User: The target is the TetR/AcrR family transcriptional regulator C-terminal domain-containing protein from uncultured Cellulosilyticum sp., and the binder is a 63-residue minibinder.

Target sequence: MKQEEISRLTRERMAYSLKKYMAKKPLEKITVREITEDCDLNRQTFYYHFQDIYDLTIWMFQQEAIELLKQSKSCETWQDGILLLLRYIQENVAVWICALNSLGRINLKSIFYQDAKHIIDLIINELIGDMKISDQYLQFLSDFYIDAVLGQVINWCIAETPLSADLLMHYLDVTLYGNLENALERAQAEHL

Starting binder sequence: MYFLEGLYFIFKLKKLLKKAGSPEERKEAADFMKKKLKKVMKKFGYSDEEYQQLAEILEKQAE

Predicted complex (target, then binder):
């Protein structure tokens, strides 16, 4: 087995252990010692790979995102790809709530916001074509939609009786479809 | 984490692959998308490892 494969398997073992503890208790109460003892590893092995528990948490979510992206290749629509993400969140809601409650240590909301901002700006740029619309309004428009969608996903994540992932995606699709185009057309007509 | 960006590139490549009529055209589409992906990920400060993970997904998509 190559040394890089051993390194990756070791990181995956620690991530799996972390995920178990995140489902049971706050991120602040999970220690490096707990992770290494669960994995039969020493603390030096942990720090060889990660600066702290929060670094491991981010790495864990990145690897799970890669797995979802591999599944997304077989989807017919980007909406189906988003649905895979929503199902993953719902199946792992305790882990996601644990991460969301780690305010100031993992800025999970800001990371998703940045990712969404890049994509919505690309979409708006394609829709605008030759339209003359101020940067100030475009910033407002993108932030408005990101805040709305992210807020609904977070509220769904913490809800006592959440909608199914399928129904949430359907509501988002119905509510948002075509609205960017309409807003841009009205903004141009208003000379914004 | 770069999930939405990865999804964007997967579906852009899927559109190109629908037009490709040969394995060579499919490889050209994947290579084109990998070049665009690299520029975007460098702009946003992603690591080489993160780029390689997404690039591999695009390569396998075109196989």
């Amino acid at each position: 087995m190559k040394q890089e494969e051993i390194s990756r398997l070791t990181r995956e073992r620690m991530a799996y252990s972390l995920k178990k503890y995140m489902a049971k208790k706050p991120l602040e109460k999970i220690t490096v010692r707990e992770i290494t003892e669960d994995c039969d590893l020493n603390r030096q092995t942990f720090y060889y790979h990660f600066q702290d528990i929060y670094d491991l948490t981010i790495w864990m979510f990145q690897q799970e995102a890669i797995e979802l992206l591999k599944q997304s290749k077989s989807c017919e629509t980007w909406q189906d790809g988003i649905l895979l993400l929503l199902r993953y969140i719902q199946e792992n809601v305790a882990v996601w709530i644990c991460a969301l409650n780690s305010l100031g240590r993992i800025n999970l909301k800001s990371i998703f916001y940045q990712d969404a901002k890049h994509i919505i700006d690309l979409i708006i740029n394609e829709l605008i074509g030759d339209m003359k619309i101020s940067d100030q309004y475009l910033q407002f428009l993108s932030d408005f939609y990101i805040d709305a969608v992210l807020g609904q996903v977070i509220n769904w994540c913490i809800a006592e009786t959440p909608l199914s992932a399928d129904l949430l995606m359907h509501y988002l699709d119905v509510t948002l479809y075509g609205n960017l185009e309409n807003a841009l057309e009205r903004a141009q007509a208003e000379h914004l | 984490m770069y999930f939405l960006e990865g999804l964007y590139f997967i579906f852009k490549l899927k559109k190109l692959l629908k037009k490709a009529g040969s394995p060579e055209e499919r490889k050209e589409a994947a290579d084109f998308m990998k070049k665009k992906l690299k520029k975007v990920m460098k702009k946003f400060g992603y690591s080489d490892e993160e780029y390689q993970q997404l690039a591999e997904i695009l390569e396998k998509q075109a196989e």

Every structure and every binding effect discussed here was computed, not measured in a laboratory. What does the E5Y + L7W + Y8M mutant, with all three substitutions in helix 1, do?

Model: Its predicted affinity decreases, so the starting design stays the current lead. Y5 keeps a hydrogen bond to the target's H118 and removes a negative charge from beside D115. W7 gives up I82 but reaches S72, C75 and W78. M8 loses contact with I119 and the hydrogen bond Y8 made to E126. Methionine cannot replace that bond, which may contribute, though the three changes are not separated.

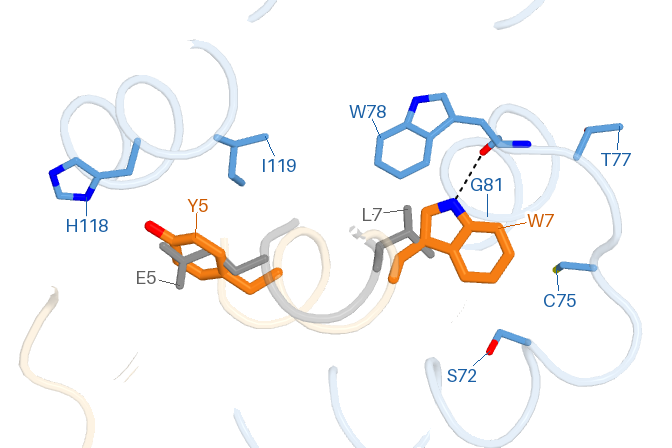
Close-up of E5Y and L7W, with the old side chains gray, the new ones orange and target residues including W78, G81 and H118 blue. Each close-up shows one of several predicted models, with close polar atoms joined by dashes; only those that persist from model to model count as bonds in the text.

User: What about V40M + Q53D + K60M, one substitution in helix 2 and two in helix 3?

Model: Predicted binding is stronger, and this mutant becomes the current lead. V40 had no steady contact; M40 lightly touches the target's L122. D53 keeps Q53's contact with I66 but drops its hydrogen bond to Q63. K60 only grazed the target's K73, whereas M60 rests against K70. Removing a positive charge near those lysines may help, but the trial cannot say which substitution matters. The binder's Y46 also gains a hydrogen bond to D115.

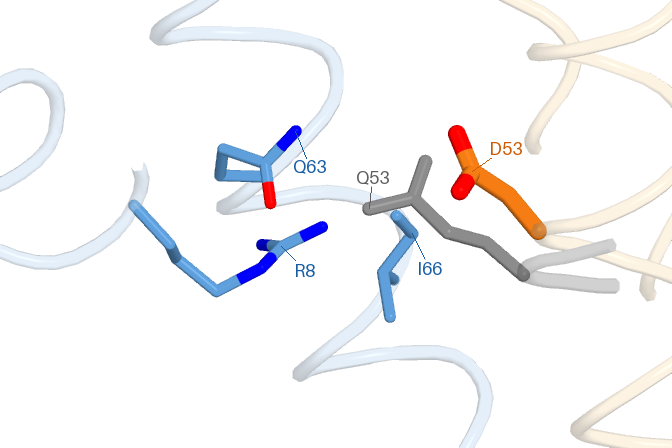
Close-up of Q53D beside the target's R8, Q63 and I66.

User: Starting from that lead, how does L4F + E5H + L37A fare? The first two are in helix 1, the last in helix 2.

Model: The predicted effect is neutral, and the lead stays. F4 trades L4's contact with the target's I119 for L85 and D115, and its backbone hydrogen-bonds to D115. H5 keeps the hydrogen bond to H118 while removing E5's negative charge from beside D115, a change that should ease repulsion. Against that, M1 loses F61 and L7 loses I82. Position 37 has no steady target contact before or after.

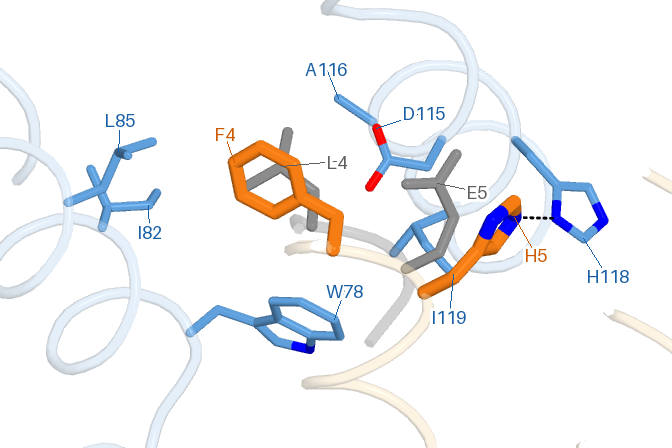
Close-up of L4F and E5H near the target's L85, D115, A116 and H118.

User: And I10D + M40S + Y46H, which touch helix 1, helix 2 and a loop?

Model: This mutant is far inferior by the score, so the lead is unchanged. I10 lies against the target's L69 and K73; D10 does little more than brush S72. S40 gains a hydrogen bond to H118, but H46 loses the one Y46 made to D115. A likely factor is that a short, charged aspartate cannot replace isoleucine's greasy contact with L69, although the trial does not isolate it.

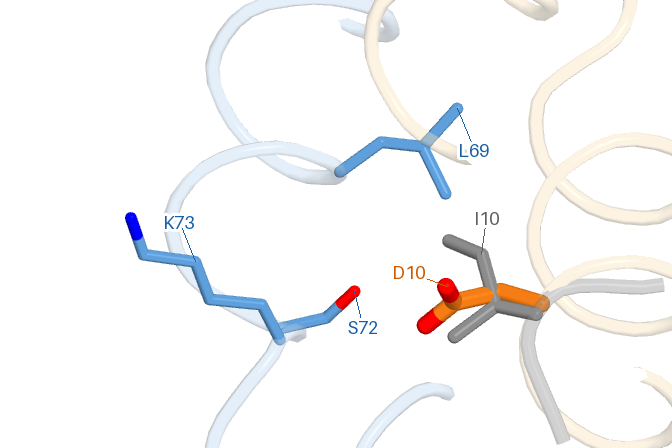
Close-up of I10D near the target's L69, S72 and K73.

User: What happens with K19L alone, in helix 1?

Model: It is computed to be unfavorable, and the lead stays as it was. Neither K19 nor L19 has a steady contact with the target, so the interface offers no explanation. The substitution swaps a positive charge for a greasy side chain, but nothing in the contacts shows why that should weaken predicted binding.

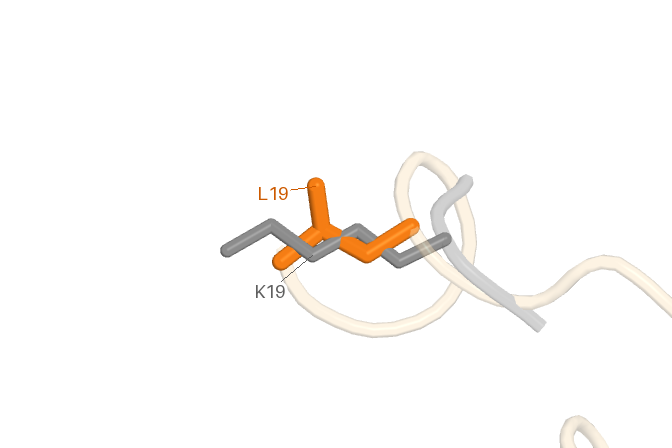
Close-up of K19L, with no target residue close enough to be drawn.

User: Position 10 again, this time by itself: what does I10Y do?

Model: Predicted affinity decreases sharply, and the lead holds. Here the loss belongs to one substitution. Y10 hydrogen-bonds to the backbone of the target's K73 and touches S72, yet it gives up L69. Nearby, K14 loses its own hydrogen bond to K73's backbone and I57 loses contact with K73, while L7 gains L69. Tyrosine is probably too bulky for this spot, and its added hydrogen bond does not make up for that.

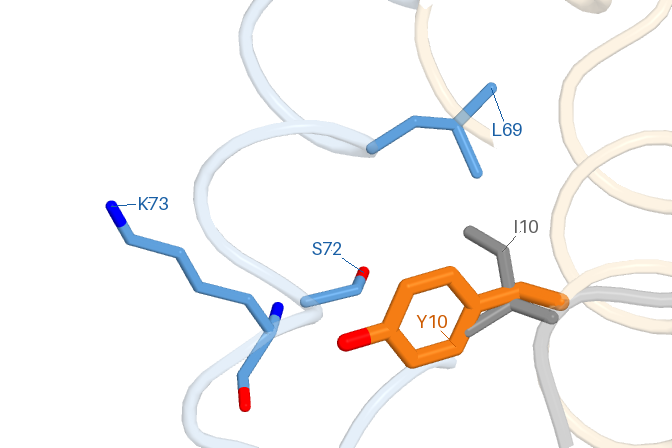
Close-up of I10Y near the target's L69, S72 and K73.

User: How about Y8G + L54S + I57A, the first in helix 1 and the others in helix 3?

Model: The predicted effect is strongly negative; the lead remains. The model no longer places this mutant reliably on the target, so its new contacts cannot be read. In the lead, Y8 touches the target's I119, L122 and E126 and hydrogen-bonds to E126, I57 covers L69, K70 and K73, and L54 lightly meets L69. All three replacements are smaller, which plausibly strips away nonpolar contact, but their shares are unknown.

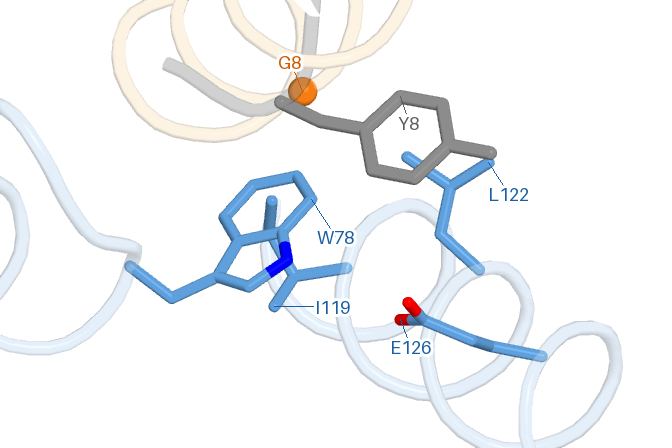
Close-up of Y8G near the target's W78, I119, L122 and E126.

User: What if L4F + E5H return together with Y2M, a loop substitution, and without L37A?

Model: This mutant is superior by the score and becomes the current lead. M2 keeps Y2's contact with the target's I66, and its backbone hydrogen-bonds to Q62. F4 again reaches L85, D115 and A116, and H5 again holds H118 without E5's negative charge near D115. M1 gains a backbone hydrogen bond to I111 but loses F61. The earlier neutral mutant lacked Y2M and carried L37A, so the improvement cannot be pinned on either difference.

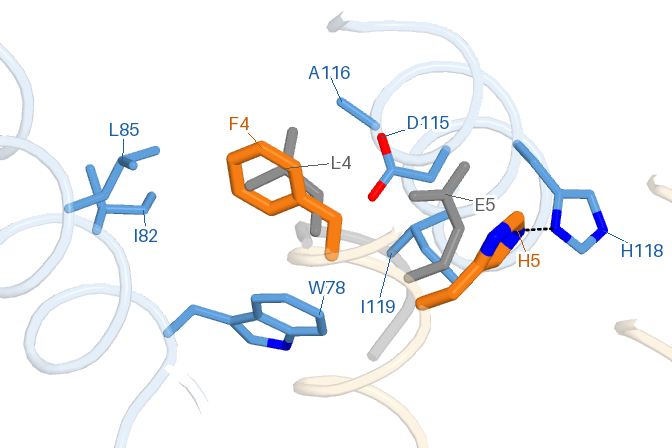
Close-up of L4F and E5H near the target's I82, D115, H118 and I119.

User: On this new lead, what does G6V + Y8W + K14M do, all in helix 1?

Model: Predicted binding is far weaker, and the lead stays. No trustworthy placement on the target emerges, so only the lost contacts can be described. G6 sits lightly by the target's L69, Y8 touches W78, I119 and L122, and K14 hydrogen-bonds to the backbones of K73 and C75 and pairs with E76. Methionine has no charge with which to keep that last pairing; how much each substitution costs is unresolved.

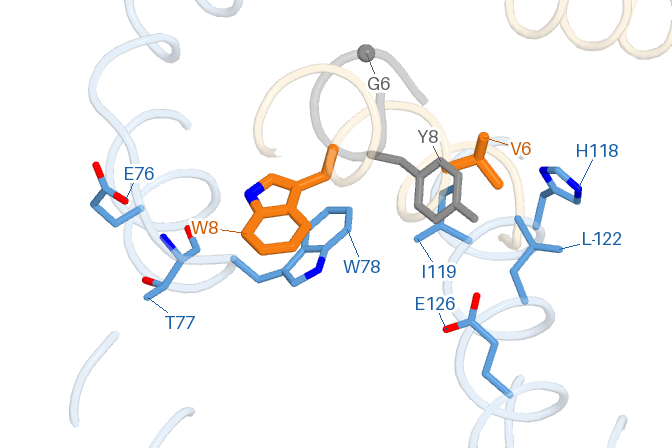
Close-up of G6V and Y8W laid onto the earlier design's pose, near the target's W78, I119 and L122.

User: And I10R + E49Y + D53N, one in helix 1 and two in helix 3?

Model: It is computed to be unfavorable, leaving the lead in place. R10 hydrogen-bonds to the target's S72 and touches K73, but abandons L69. Y49 finds W59 and Q63 while losing E49's salt bridges to R8 and R11. N53 keeps I66 but loses D53's salt bridge to R8. Losing two negative side chains opposite target arginines is a reasonable explanation, though R10 could also contribute.

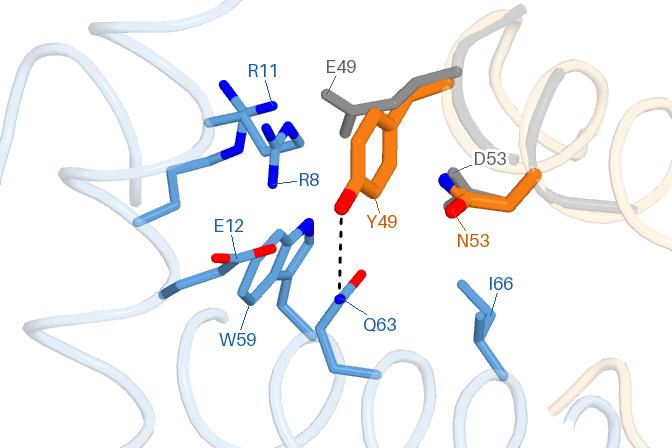
Close-up of E49Y and D53N near the target's R8, R11, W59 and Q63.

User: What about F3T + G6E + F11I, again within helix 1?

Model: Predicted affinity drops by a large margin, and the lead is kept. Once more the mutant has no dependable modelled position on the target. In the lead, F3 covers L68, L69, G81 and L85, F11 covers C75, E76, T77 and W78, and G6 lies near L69. Threonine and isoleucine both lack an aromatic ring and offer less surface, which may matter, while G6E adds a charge near a greasy residue.

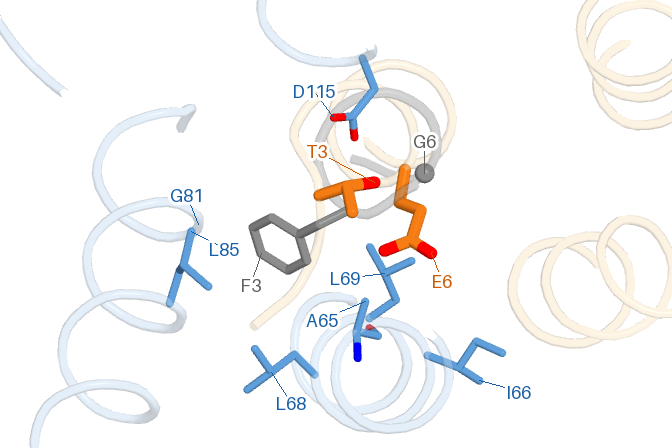
Close-up of F3T and G6E laid onto the earlier design's pose, near the target's L68, L69, L85 and D115.

User: Does F3S + F44L + E50R, spread over the three helices, behave differently?

Model: No, the predicted effect is again strongly negative, and the lead stands. S3 only skims the target's A65, L69 and L85 and loses its backbone hydrogen bond to D115. L44 has a weaker hold on H118 than F44. R50 gains hydrogen bonds to Q62, Q63 and the backbone of W59, but brings a positive charge near R8. Serine is small and polar, a poor substitute for phenylalanine's broad greasy contact, though the loss is shared among three changes.

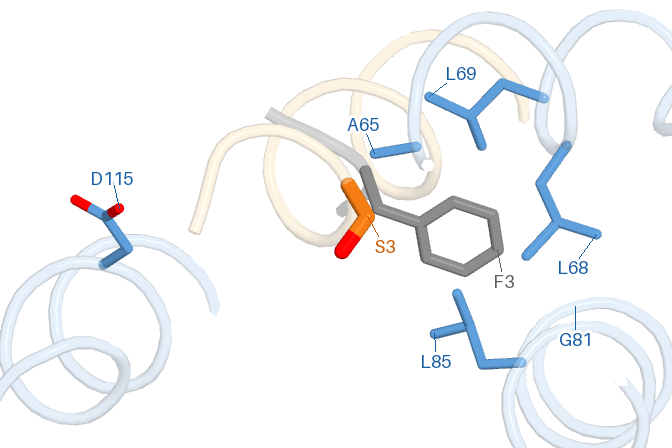
Close-up of F3S near the target's A65, L69, L85 and D115.

User: How does M1Q + G6I + L7I do, with one loop substitution and two in helix 1?

Model: It is far inferior by the score; the lead does not change. The mutant's placement on the target is too uncertain to interpret. M1 previously touched A65 and F112 and made a backbone hydrogen bond to I111, L7 met W78 and G81, and G6 stayed close to L69. Glutamine is more polar than methionine and may suit A65 and F112 less well, but the contacts cannot apportion the loss.

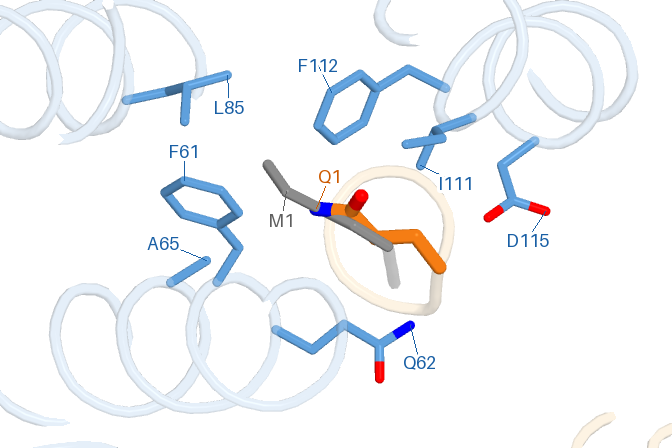
Close-up of M1Q near the target's A65, I111 and F112.

User: And L7V + L54M + I57M, one in helix 1 and two in helix 3?

Model: Predicted binding is much weaker, so the lead stays. Locally, little seems wrong: V7 keeps the target's W78 and G81, M54 gains I66, and M57 adds I66 to L69 and K70. Elsewhere, F11 loses C75 and W78, and K14 loses its hydrogen bond to K73's backbone. Those distant losses may reflect a shifted fit, but the contacts do not establish the cause.

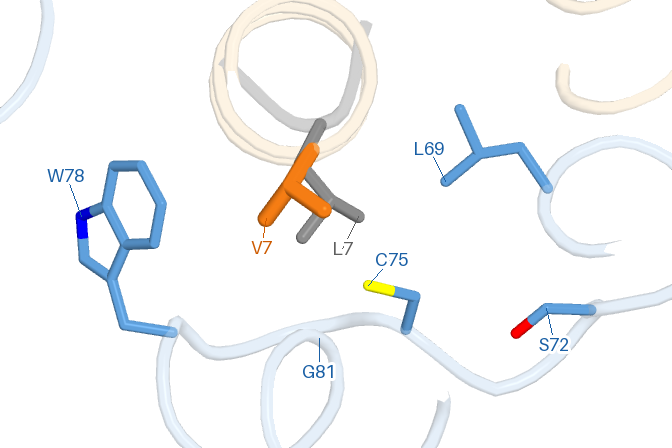
Close-up of L7V near the target's L69, W78 and G81.

User: What does Q61M do by itself, in helix 3?

Model: Predicted affinity increases, and Q61M joins the current lead. Both side chains touch the target's K73, so the direct contact is similar; methionine's lower polarity may suit it better. Around it, F4 and L7 gain I82 and K14 gains contact with K73, while F3 loses G81, Y8 loses W78 and K14 loses its salt bridge to E76. With such mixed shifts, the reason remains tentative, but the gain belongs to this substitution.

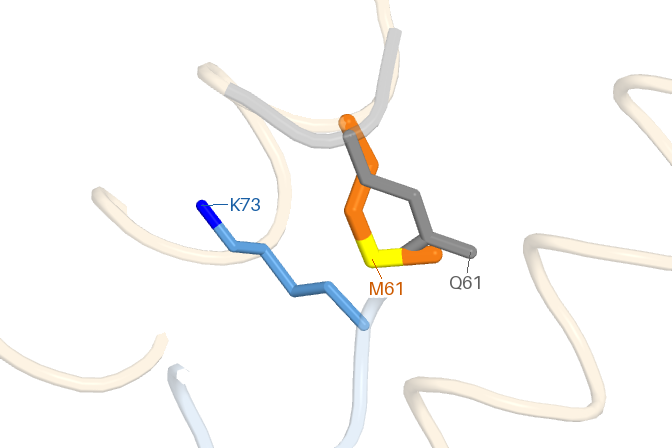
Close-up of Q61M beside the target's K73.

User: From there, what about M2L + Y8F + F44A, in the loop, helix 1 and helix 2?

Model: The predicted effect is strongly negative, and the lead is retained. L2 keeps the target's I66 but loses M2's backbone hydrogen bond to Q62. F8 still touches I119 and L122, as Y8 did. A44 loses F44's contacts with Q114 and H118, and the backbones of F3 and H5 lose their hydrogen bonds to D115. Alanine is too small to replace phenylalanine's surface, a plausible part of the loss.

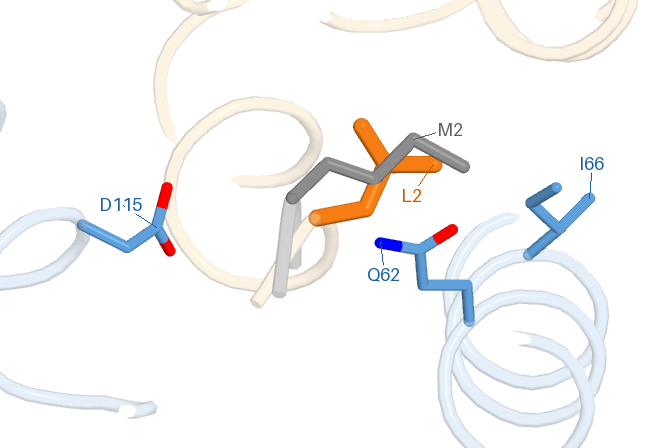
Close-up of M2L near the target's Q62 and I66.

User: And K14R + E49A + E50M, the first in helix 1 and the others in helix 3?

Model: Predicted binding is weaker, and the lead remains. R14 keeps a hydrogen bond to the backbone of the target's C75 and gains a salt bridge to E76, but loses K73. M50 makes firmer contact with Q62 than E50 did. A49 has no steady contact, ending E49's salt bridges to R8 and R11. That lost charge pairing is a sensible suspect, not an isolated cause.

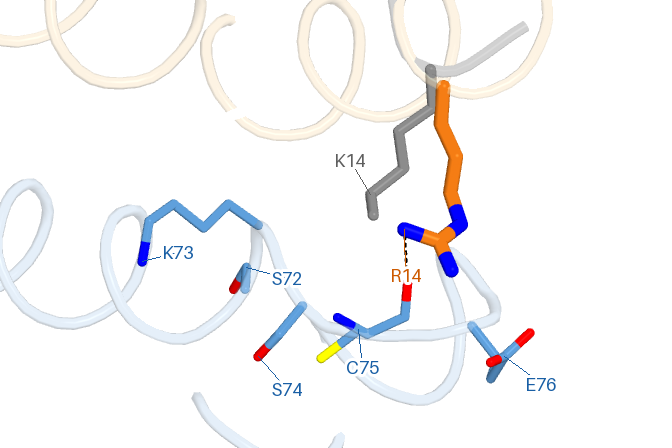
Close-up of K14R near the target's K73, C75 and E76.

User: Finally, what does H5L do alone, in helix 1?

Model: It leaves the score essentially unchanged, so the lead keeps H5. L5 retains the backbone hydrogen bond to the target's D115 and the contact with I119, but loses the side-chain hydrogen bond to H118. F4 gains F112 and I119, and Y8 regains a hydrogen bond to E126, while M1 loses its backbone hydrogen bond to I111. These gains and losses may roughly cancel.

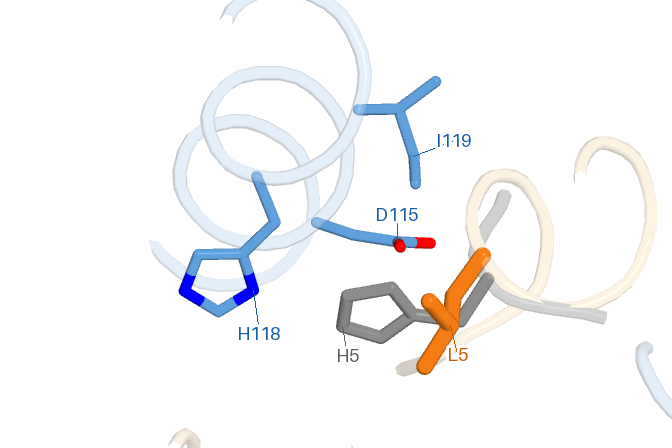
Close-up of H5L near the target's D115, H118 and I119.

User: Which design is the overall best, then?

Model: It is the lead carrying Y2M + L4F + E5H + V40M + Q53D + K60M + Q61M, and its predicted binding is far stronger than the starting design's.

Final binder sequence: MMFFHGLYFIFKLKKLLKKAGSPEERKEAADFMKKKLKKMMKKFGYSDEEYQDLAEILEMMAE

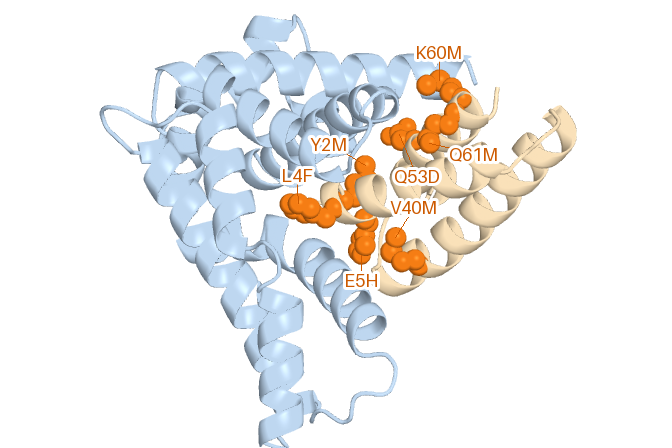
The whole final complex, with the target pale blue, the binder pale orange and the side chains that differ from the start shown as orange spheres.

User: What does this target want from a binder?

Model: The predictions favor a greasy helix 1 face. Position 10 is the clearest case: I10 touches the target's L69, and aspartate, tyrosine and arginine all lose that contact and score worse, tyrosine on its own. F3 and F11 supply broad nonpolar contact, and L7 and Y8 extend it toward G81, I82, I119 and L122. Every mutant altering any of these four scores worse, but always alongside other substitutions, as do those that fill G6, shrink F44 or change I57.

Around that core, charge should be matched. E49 and D53 face the target's R8, with E49 also reaching R11, and mutants that remove these negative charges score worse, again in combination. K14 suits the backbones of K73 and C75. Near K70 and K73, methionine at 61 is favored by itself, and methionine at 60 came within a favorable set.

Position 5 is more tolerant: histidine and leucine score alike. The predictions advise against polar or oversized replacements for I10, and against assuming that a new hydrogen bond repays lost greasy contact. K19L adds a caution: even a site without target contacts can matter to the prediction.